Designing a nanobody against a Nanoarchaeota DUF1922 protein

This site asks a binder to handle oily and charged chemistry side by side. Isoleucine and leucine side chains lie among lysines, and stretches of backbone offer hydrogen bonds, so a partner has to cover nonpolar surface while accommodating the polar groups around it. The target is a DUF1922 domain-containing protein from Nanoarchaeota, possibly one domain of it, and the binder is a 121-residue nanobody. All structures and binding effects described here are computed predictions, not measurements.

Target sequence: MTYAIIKCPHCKKLFIKEIRSKKTLERSITCKICGKNFKIISKKYGNTIIKTFEDIRVAQVYLRKLTEEYYRK

Starting nanobody: QVQLQESGGGLVQAGGSLRLSCAASGRTYSIYEMGWFRQAPGTEREFVAAINRSDGDTYYADSVKGRFTISIDKAKNTVYLQMNSLKPEDTAVYYCAAAYILFPRGEYDYWGQGTQVTVSS

In silico complex, binder last:
Amino acid sequence: MTYAIIKCPHCKKLFIKEIRSKKTLERSITCKICGKNFKIISKKYGNTIIKTFEDIRVAQVYLRKLTEEYYRK
Amino acid sequence: QVQLQESGGGLVQAGGSLRLSCAASGRTYSIYEMGWFRQAPGTEREFVAAINRSDGDTYYADSVKGRFTISIDKAKNTVYLQMNSLKPEDTAVYYCAAAYILFPRGEYDYWGQGTQVTVSS
Repeated sequence: MTYAIIKCPHCKKLFIKEIRSKKTLERSITCKICGKNFKIISKKYGNTIIKTFEDIRVAQVYLRKLTEEYYRK
Repeated sequence: QVQLQESGGGLVQAGGSLRLSCAASGRTYSIYEMGWFRQAPGTEREFVAAINRSDGDTYYADSVKGRFTISIDKAKNTVYLQMNSLKPEDTAVYYCAAAYILFPRGEYDYWGQGTQVTVSS
């Protein structure tokens, strides 16, 4: 199992997506936050994957750290 | 659909330095991570260093930490391996590799032809 942290090119927010096969990277996905569609990898947006993990718990911890640093005052 | 071309290999004396380059072409916008592997005769290919294109995080094999530095020039789609304090055991063919996702972890999608590095005593 591979879990990707993806940056939505529309709203710029981060979410976790499970990648079950490399063919998934050729399809559009829906942003979990703003609901807009985009391809994970495309010429327009490049590679939207920030980082991948084999363990969902590690991915969740990493996402929380990025989110906390974004809102840290 | 990504092509990788290594350069900068050669013969160097122990304690010396070399800088390897790897230029990527083709669908370079798809690259997630680039790295270097090496293989000496009679051994398995081993990981040397990698850099995540998105956040710039670097990873090193324990055997090269403190001596080798990986870096990237995104504008040129080129990754570099600065090799300092070279030892005879660093002698190998060095391969550039790239992935558009590491799935499974450690599996790279594209490989260069390799460049020979020879470190003499």

Numbering runs sequentially along each chain, with no antibody scheme. Each mutant is made from, and compared with, the best design so far, called the template.

The first mutant has asparagine in place of Ile101, a CDR3 residue that nestles among the target's Ile19, Lys22, Leu25, Ile49 and Thr52. Here the mutation lowers predicted binding, and the template stays. The mutant has no reliable modelled pose, so its contacts cannot be read, but a polar amide is probably a poor match for this largely nonpolar patch.

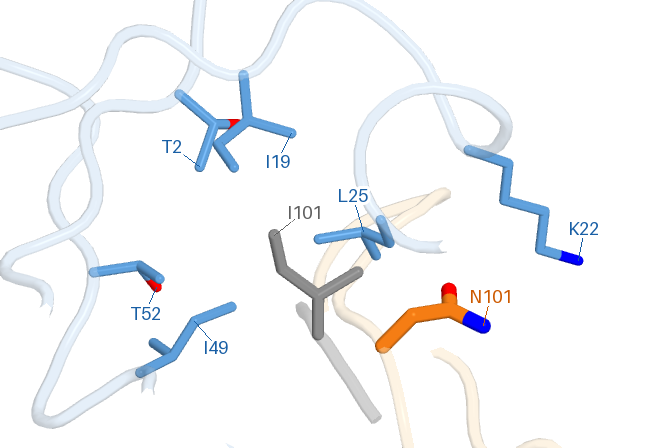
Asparagine in place of Ile101, with the old side chain gray, the new one orange, and target Thr2, Ile19, Lys22, Leu25, Ile49 and Thr52 blue. In every panel, a dashed line is a polar contact in that particular model; the text counts only contacts that most of the models share.

Serine in place of Asp109 alters a CDR3 residue that forms a salt bridge with the target's Lys22. The predicted outcome, relative to the template, is a loss, and Asp109 is kept. Again the complex cannot be modelled with confidence. Neutral serine cannot form a salt bridge, which suggests that the negative charge matters.

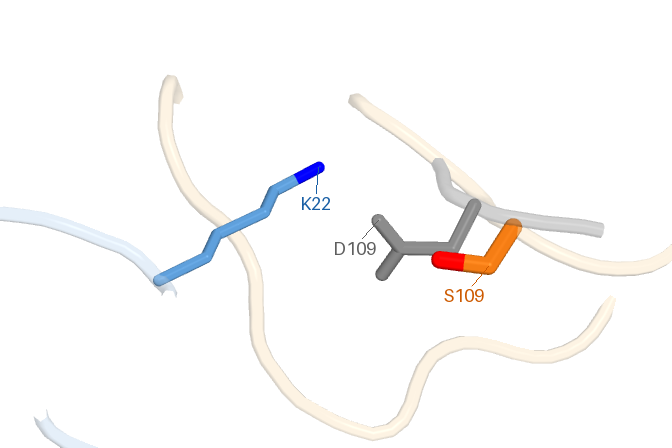
Serine in place of Asp109, shown with target Lys22.

In CDR2, arginine in place of Asn52 replaces a side chain that hydrogen-bonds to the backbone of the target's Ile50. This mutant is predicted to bind more strongly than the template and becomes the new one. Arg52 lies against the target's Lys51, despite their like charges. The binder's Asp55 and Asp57 lose their salt bridges to that lysine, and Asp55 also loses its hydrogen bond to the target's Tyr62. The long arginine side chain may add useful packing, but these contacts do not readily explain the gain.

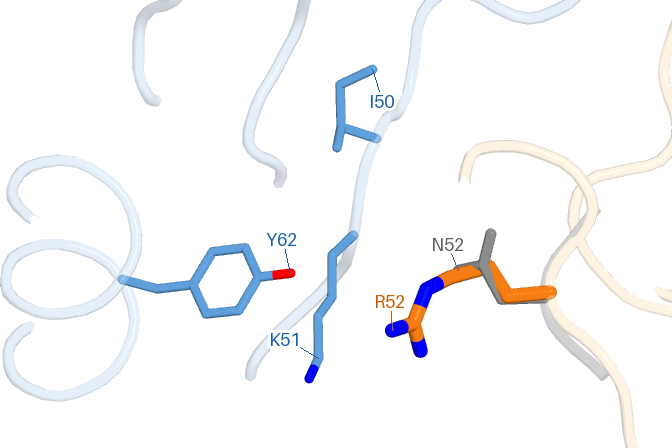
Arginine in place of Asn52, shown with target Ile50, Lys51 and Tyr62.

Glutamate in place of Asp109 lengthens the acid that pairs with the target's Lys22. Here the mutation keeps predicted binding about steady, and the template retains aspartate. Glu109 makes the same salt bridge. Taken with the serine mutant, this suggests that charge counts for more than exact reach, perhaps because a flexible lysine can meet either acid.

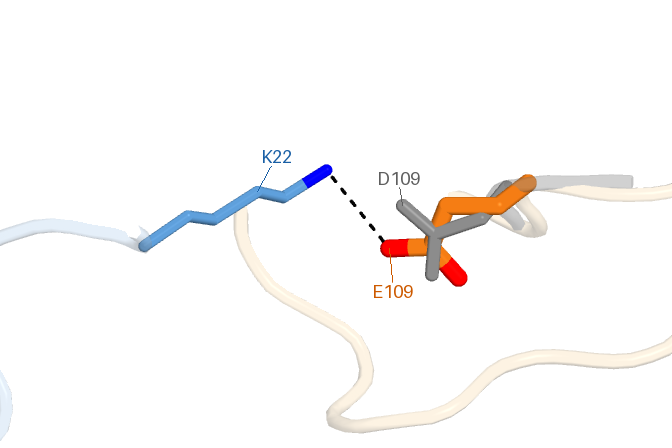
Glutamate in place of Asp109, shown with target Lys22.

Leucine in place of Tyr100 removes a CDR3 ring that rests on the target's Lys22, Leu25 and Ile41, at a position that also makes a backbone hydrogen bond with the target's Asn47. The computed outcome against the template is a gain, and Leu100 is carried forward. Leucine keeps the hydrogen bond but gives up the ring's packing, while the binder's Ser30 now reaches Ile41. A smaller residue may let CDR1 settle closer to the target.

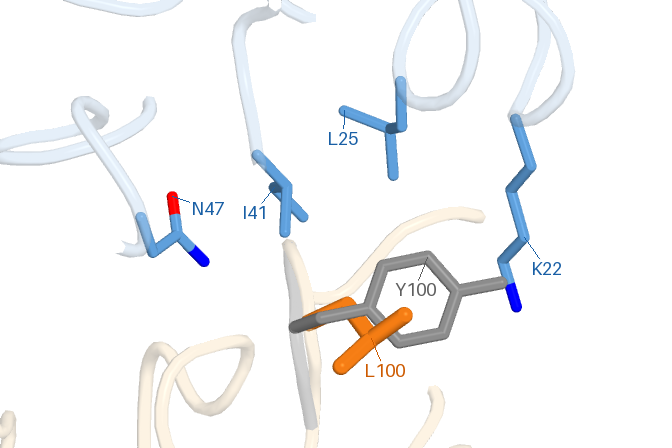
Leucine in place of Tyr100, shown with target Lys22, Leu25, Ile41 and Asn47.

Serine in place of Pro104 changes a CDR3 residue that has no lasting contact with the target. In the model, this mutant binds more strongly than the template, which it replaces. Ser104 itself only grazes the target's Glu54. Nearby, the binder's Phe103 gains contact with the target's Ile19 and loses a backbone hydrogen bond to Lys22, and the binder's Arg105 leaves Glu54. Removing proline's backbone constraint plausibly lets the loop seat Phe103 better.

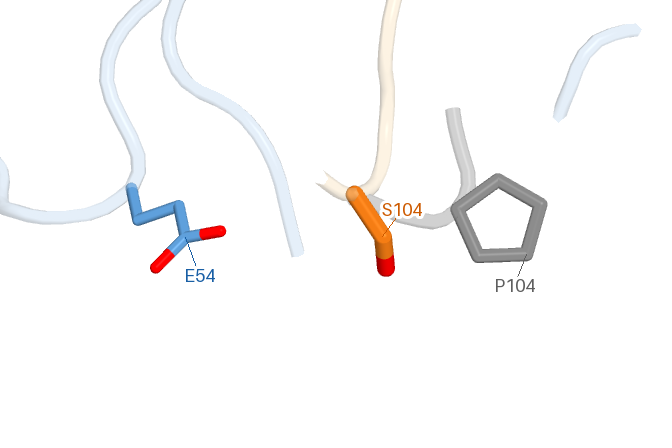
Serine in place of Pro104, shown with target Glu54.

Aspartate in place of Glu107 shortens a CDR3 acid that just brushes the target's Lys22. Here the mutation raises predicted binding, and Asp107 joins the template. It forms a salt bridge with Lys22, the lysine that the binder's Asp109 also serves. Since the charge is unchanged, the benefit probably comes from holding the carboxylate in a better position.

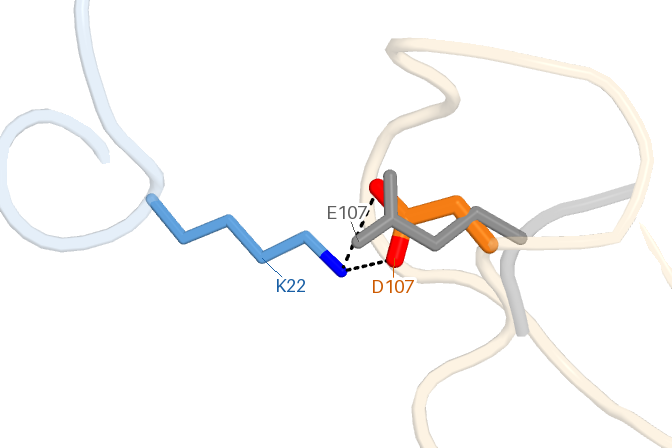
Aspartate in place of Glu107, shown with target Lys22.

Tyrosine in place of Phe103 adds a hydroxyl to a CDR3 ring that contacts the target's Met1, Thr2, Ile19, Ser21 and Lys22. The predicted outcome against the template is a large loss, so phenylalanine stays. Tyr103 still meets Met1, Thr2 and Lys22, but no longer Ile19 or Ser21. The hydroxyl may lack room or a polar partner, pushing the ring out of its seat.

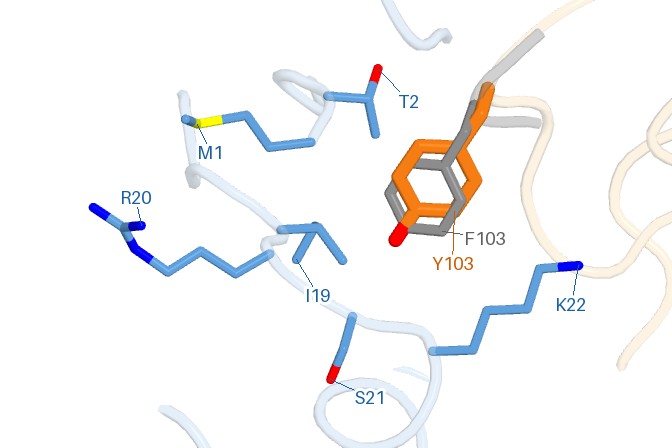
Tyrosine in place of Phe103, shown with target Met1, Thr2, Ile19, Arg20, Ser21 and Lys22.

Valine in place of Ile101 trims a side chain that now touches the target's Thr2 as well as Ile19, Lys22, Leu25, Ile49 and Thr52. This mutant is expected to bind about as strongly as the template, which keeps isoleucine. Val101 holds on to Lys22, Leu25 and Ile49 and lets the others go. A branched nonpolar residue covering that core of the patch appears to be enough.

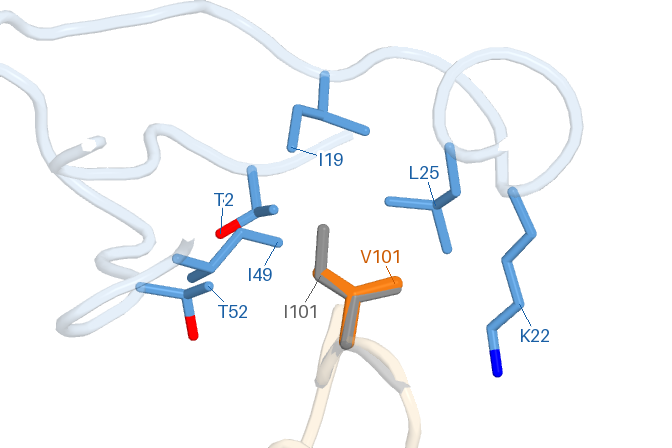
Valine in place of Ile101, shown with target Thr2, Ile19, Lys22, Leu25, Ile49 and Thr52.

Proline in place of Phe103 takes away the aromatic ring lying against the target's Met1, Thr2, Ile19, Ser21 and Lys22. Here the mutation sharply lowers predicted binding and is dropped. Pro103 makes only glancing contact with the target's Thr2 and Glu54. The binder's Tyr32 picks up packing with Thr52, but its Asp107 loses the salt bridge to Lys22. Proline probably both leaves the ring's place empty and reshapes the loop.

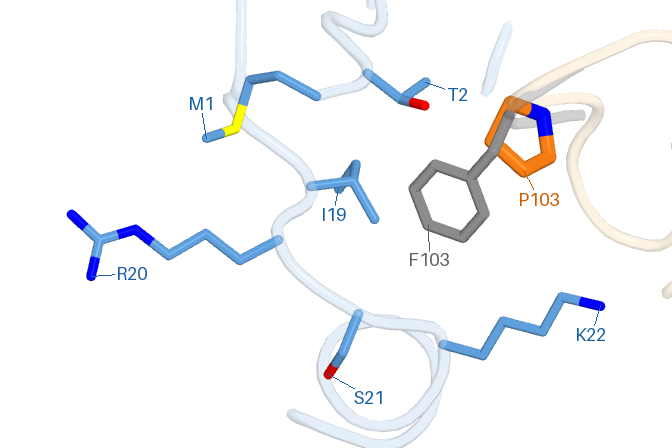
Proline in place of Phe103, shown with target Met1, Thr2, Ile19, Arg20, Ser21 and Lys22.

In CDR1, asparagine in place of Tyr32 replaces a ring that lies along the target's Ile49 and Lys51 and hydrogen-bonds to the backbone of Thr52. The modelled outcome relative to the template is a large loss, and tyrosine remains. Asn32 bonds to the backbone of Ile49 instead, without the ring's packing. The binder's Leu100 gains contact with the target's Leu25, while Phe103 slips off Ile19. A short polar residue apparently cannot stand in for tyrosine's surface and reach.

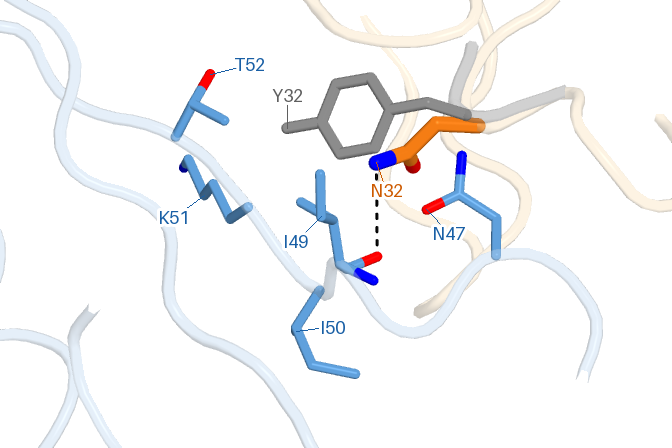
Asparagine in place of Tyr32, shown with target Asn47, Ile49, Ile50, Lys51 and Thr52.

Isoleucine in place of Tyr32 puts a purely nonpolar side chain where the ring meets the target's Ile49, Lys51 and Thr52 backbone. This mutant is predicted to bind far less strongly than the template and is set aside. No dependable pose emerges. Isoleucine has neither a flat face nor a hydroxyl, so nonpolar character alone seems insufficient.

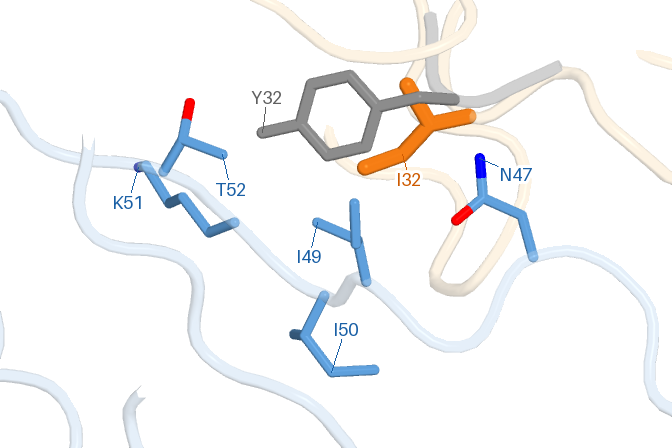
Isoleucine in place of Tyr32, shown with target Asn47, Ile49, Ile50, Lys51 and Thr52.

Tyrosine in place of Ile101 brings a larger side chain to the patch formed by the target's Thr2, Ile19, Lys22, Leu25, Ile49 and Thr52. Here the mutation lowers predicted binding, and the template is unchanged. Tyr101 keeps most of that packing, reaches the target's Ala4 and hydrogen-bonds to Thr2, and the binder's Tyr32 gains packing with Thr52. However, neither Tyr101 nor Asp109 rests against Lys22 any longer. The ring may be too bulky for this spot, its new contacts failing to repay the disturbance.

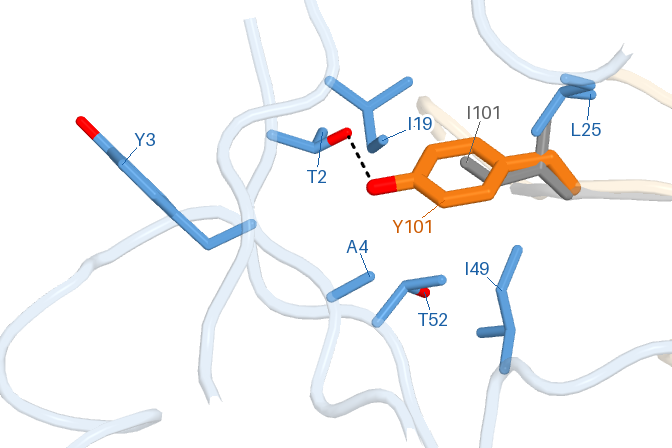
Tyrosine in place of Ile101, shown with target Thr2, Tyr3, Ala4, Ile19, Leu25, Ile49 and Thr52.

Aspartate in place of Ser30 adds charge to a CDR1 position that touches the target's Ile41 and makes a backbone hydrogen bond with Asn47. The computed outcome against the template is a large loss, so serine is retained. The model finds no convincing placement for this mutant. A larger, charged group may be hard to accommodate beside Ile41.

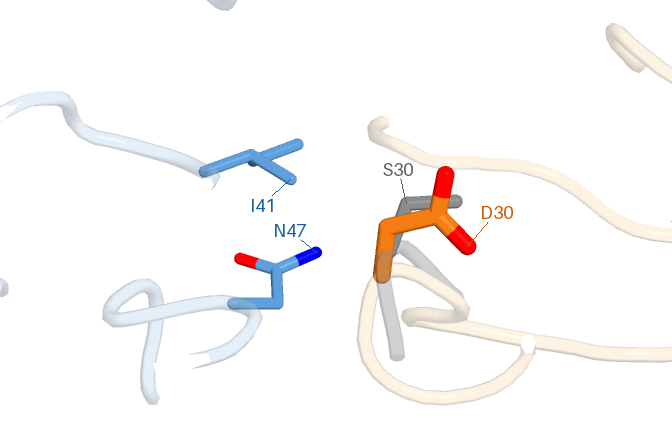
Aspartate in place of Ser30, shown with target Ile41 and Asn47.

Asparagine in place of Ser30 sets a neutral amide at the same contact with the target's Ile41 and Asn47. This mutant is expected to bind far less strongly than the template and is not kept. Asn30 preserves the packing and the backbone hydrogen bond, so the contacts do not explain the drop. Because aspartate and asparagine both fare poorly, size is a likelier cause than charge alone.

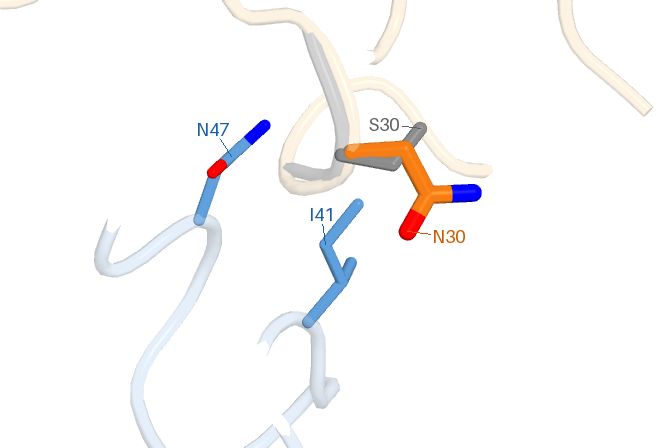
Asparagine in place of Ser30, shown with target Ile41 and Asn47.

Valine in place of Tyr32 substitutes a small branched side chain for the ring that spans the target's Ile49 and Lys51 and bonds to Thr52. Here the mutation greatly lowers predicted binding, and the template stands. The pose is too uncertain to interpret. With asparagine and isoleucine, this points to a need for tyrosine's length, ring or hydroxyl, though these mutants cannot separate those features.

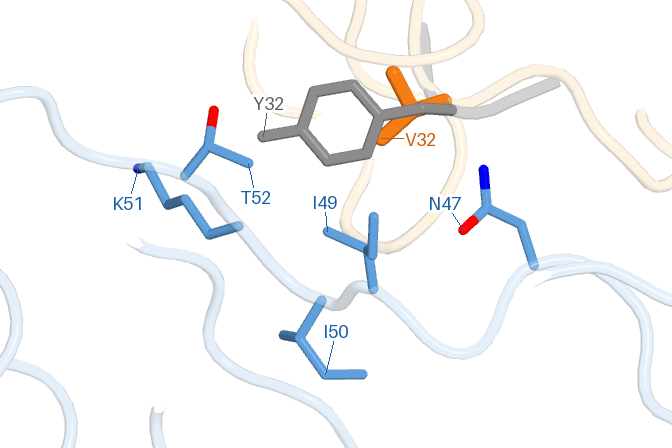
Valine in place of Tyr32, shown with target Asn47, Ile49, Ile50, Lys51 and Thr52.

The best design overall carries arginine in place of Asn52, leucine in place of Tyr100, serine in place of Pro104 and aspartate in place of Glu107. It is predicted to bind far better than the starting nanobody, and its interface is modelled with confidence.

Final nanobody: QVQLQESGGGLVQAGGSLRLSCAASGRTYSIYEMGWFRQAPGTEREFVAAIRRSDGDTYYADSVKGRFTISIDKAKNTVYLQMNSLKPEDTAVYYCAAALILFSRGDYDYWGQGTQVTVSS

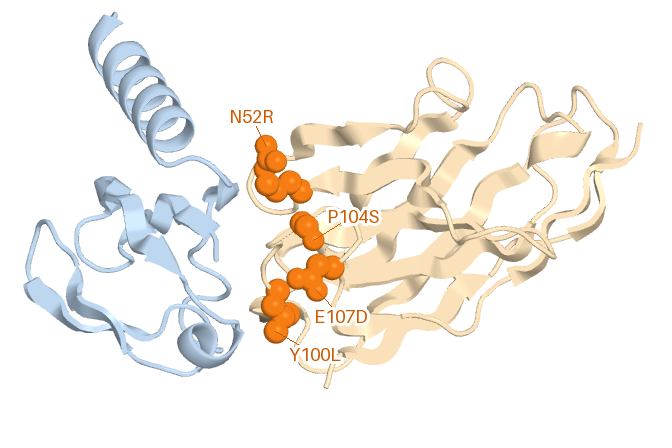
The whole final complex, with the target pale blue, the binder pale orange, and side chains that differ from the start as orange spheres.

Against this target, the predictions favor a closely fitted CDR3. Binder position 101 needs a medium, branched nonpolar side chain, isoleucine or valine, over the target's Lys22, Leu25 and Ile49, and both asparagine and tyrosine do worse. Position 103 needs phenylalanine beside the target's Ile19 and N-terminus, with tyrosine and proline to be avoided. The target's Lys22 calls for acids: aspartate at binder position 107, and aspartate or glutamate, not serine, at 109. Leucine is preferred to tyrosine at 100, and serine to proline at 104, probably through their effects on neighboring residues.

Elsewhere, the predictions favor keeping the binder's Tyr32 along the target's Ile49 to Thr52, avoiding shorter replacements, and keeping the small Ser30 beside the target's Ile41, avoiding aspartate and asparagine. Arginine is preferred to asparagine at binder position 52, even at the cost of salt bridges to the target's Lys51. The final model also has backbone hydrogen bonds from the binder's Tyr29, Ser30 and Leu100 to the target's Asn47, and from Leu102 to Thr52, along with a bond from Ser54 to the backbone of Ile50. Tyr29, which covers the target's Ile41, Ser42, Lys43 and Gly46, remains untested, as do Ser54 and Leu102.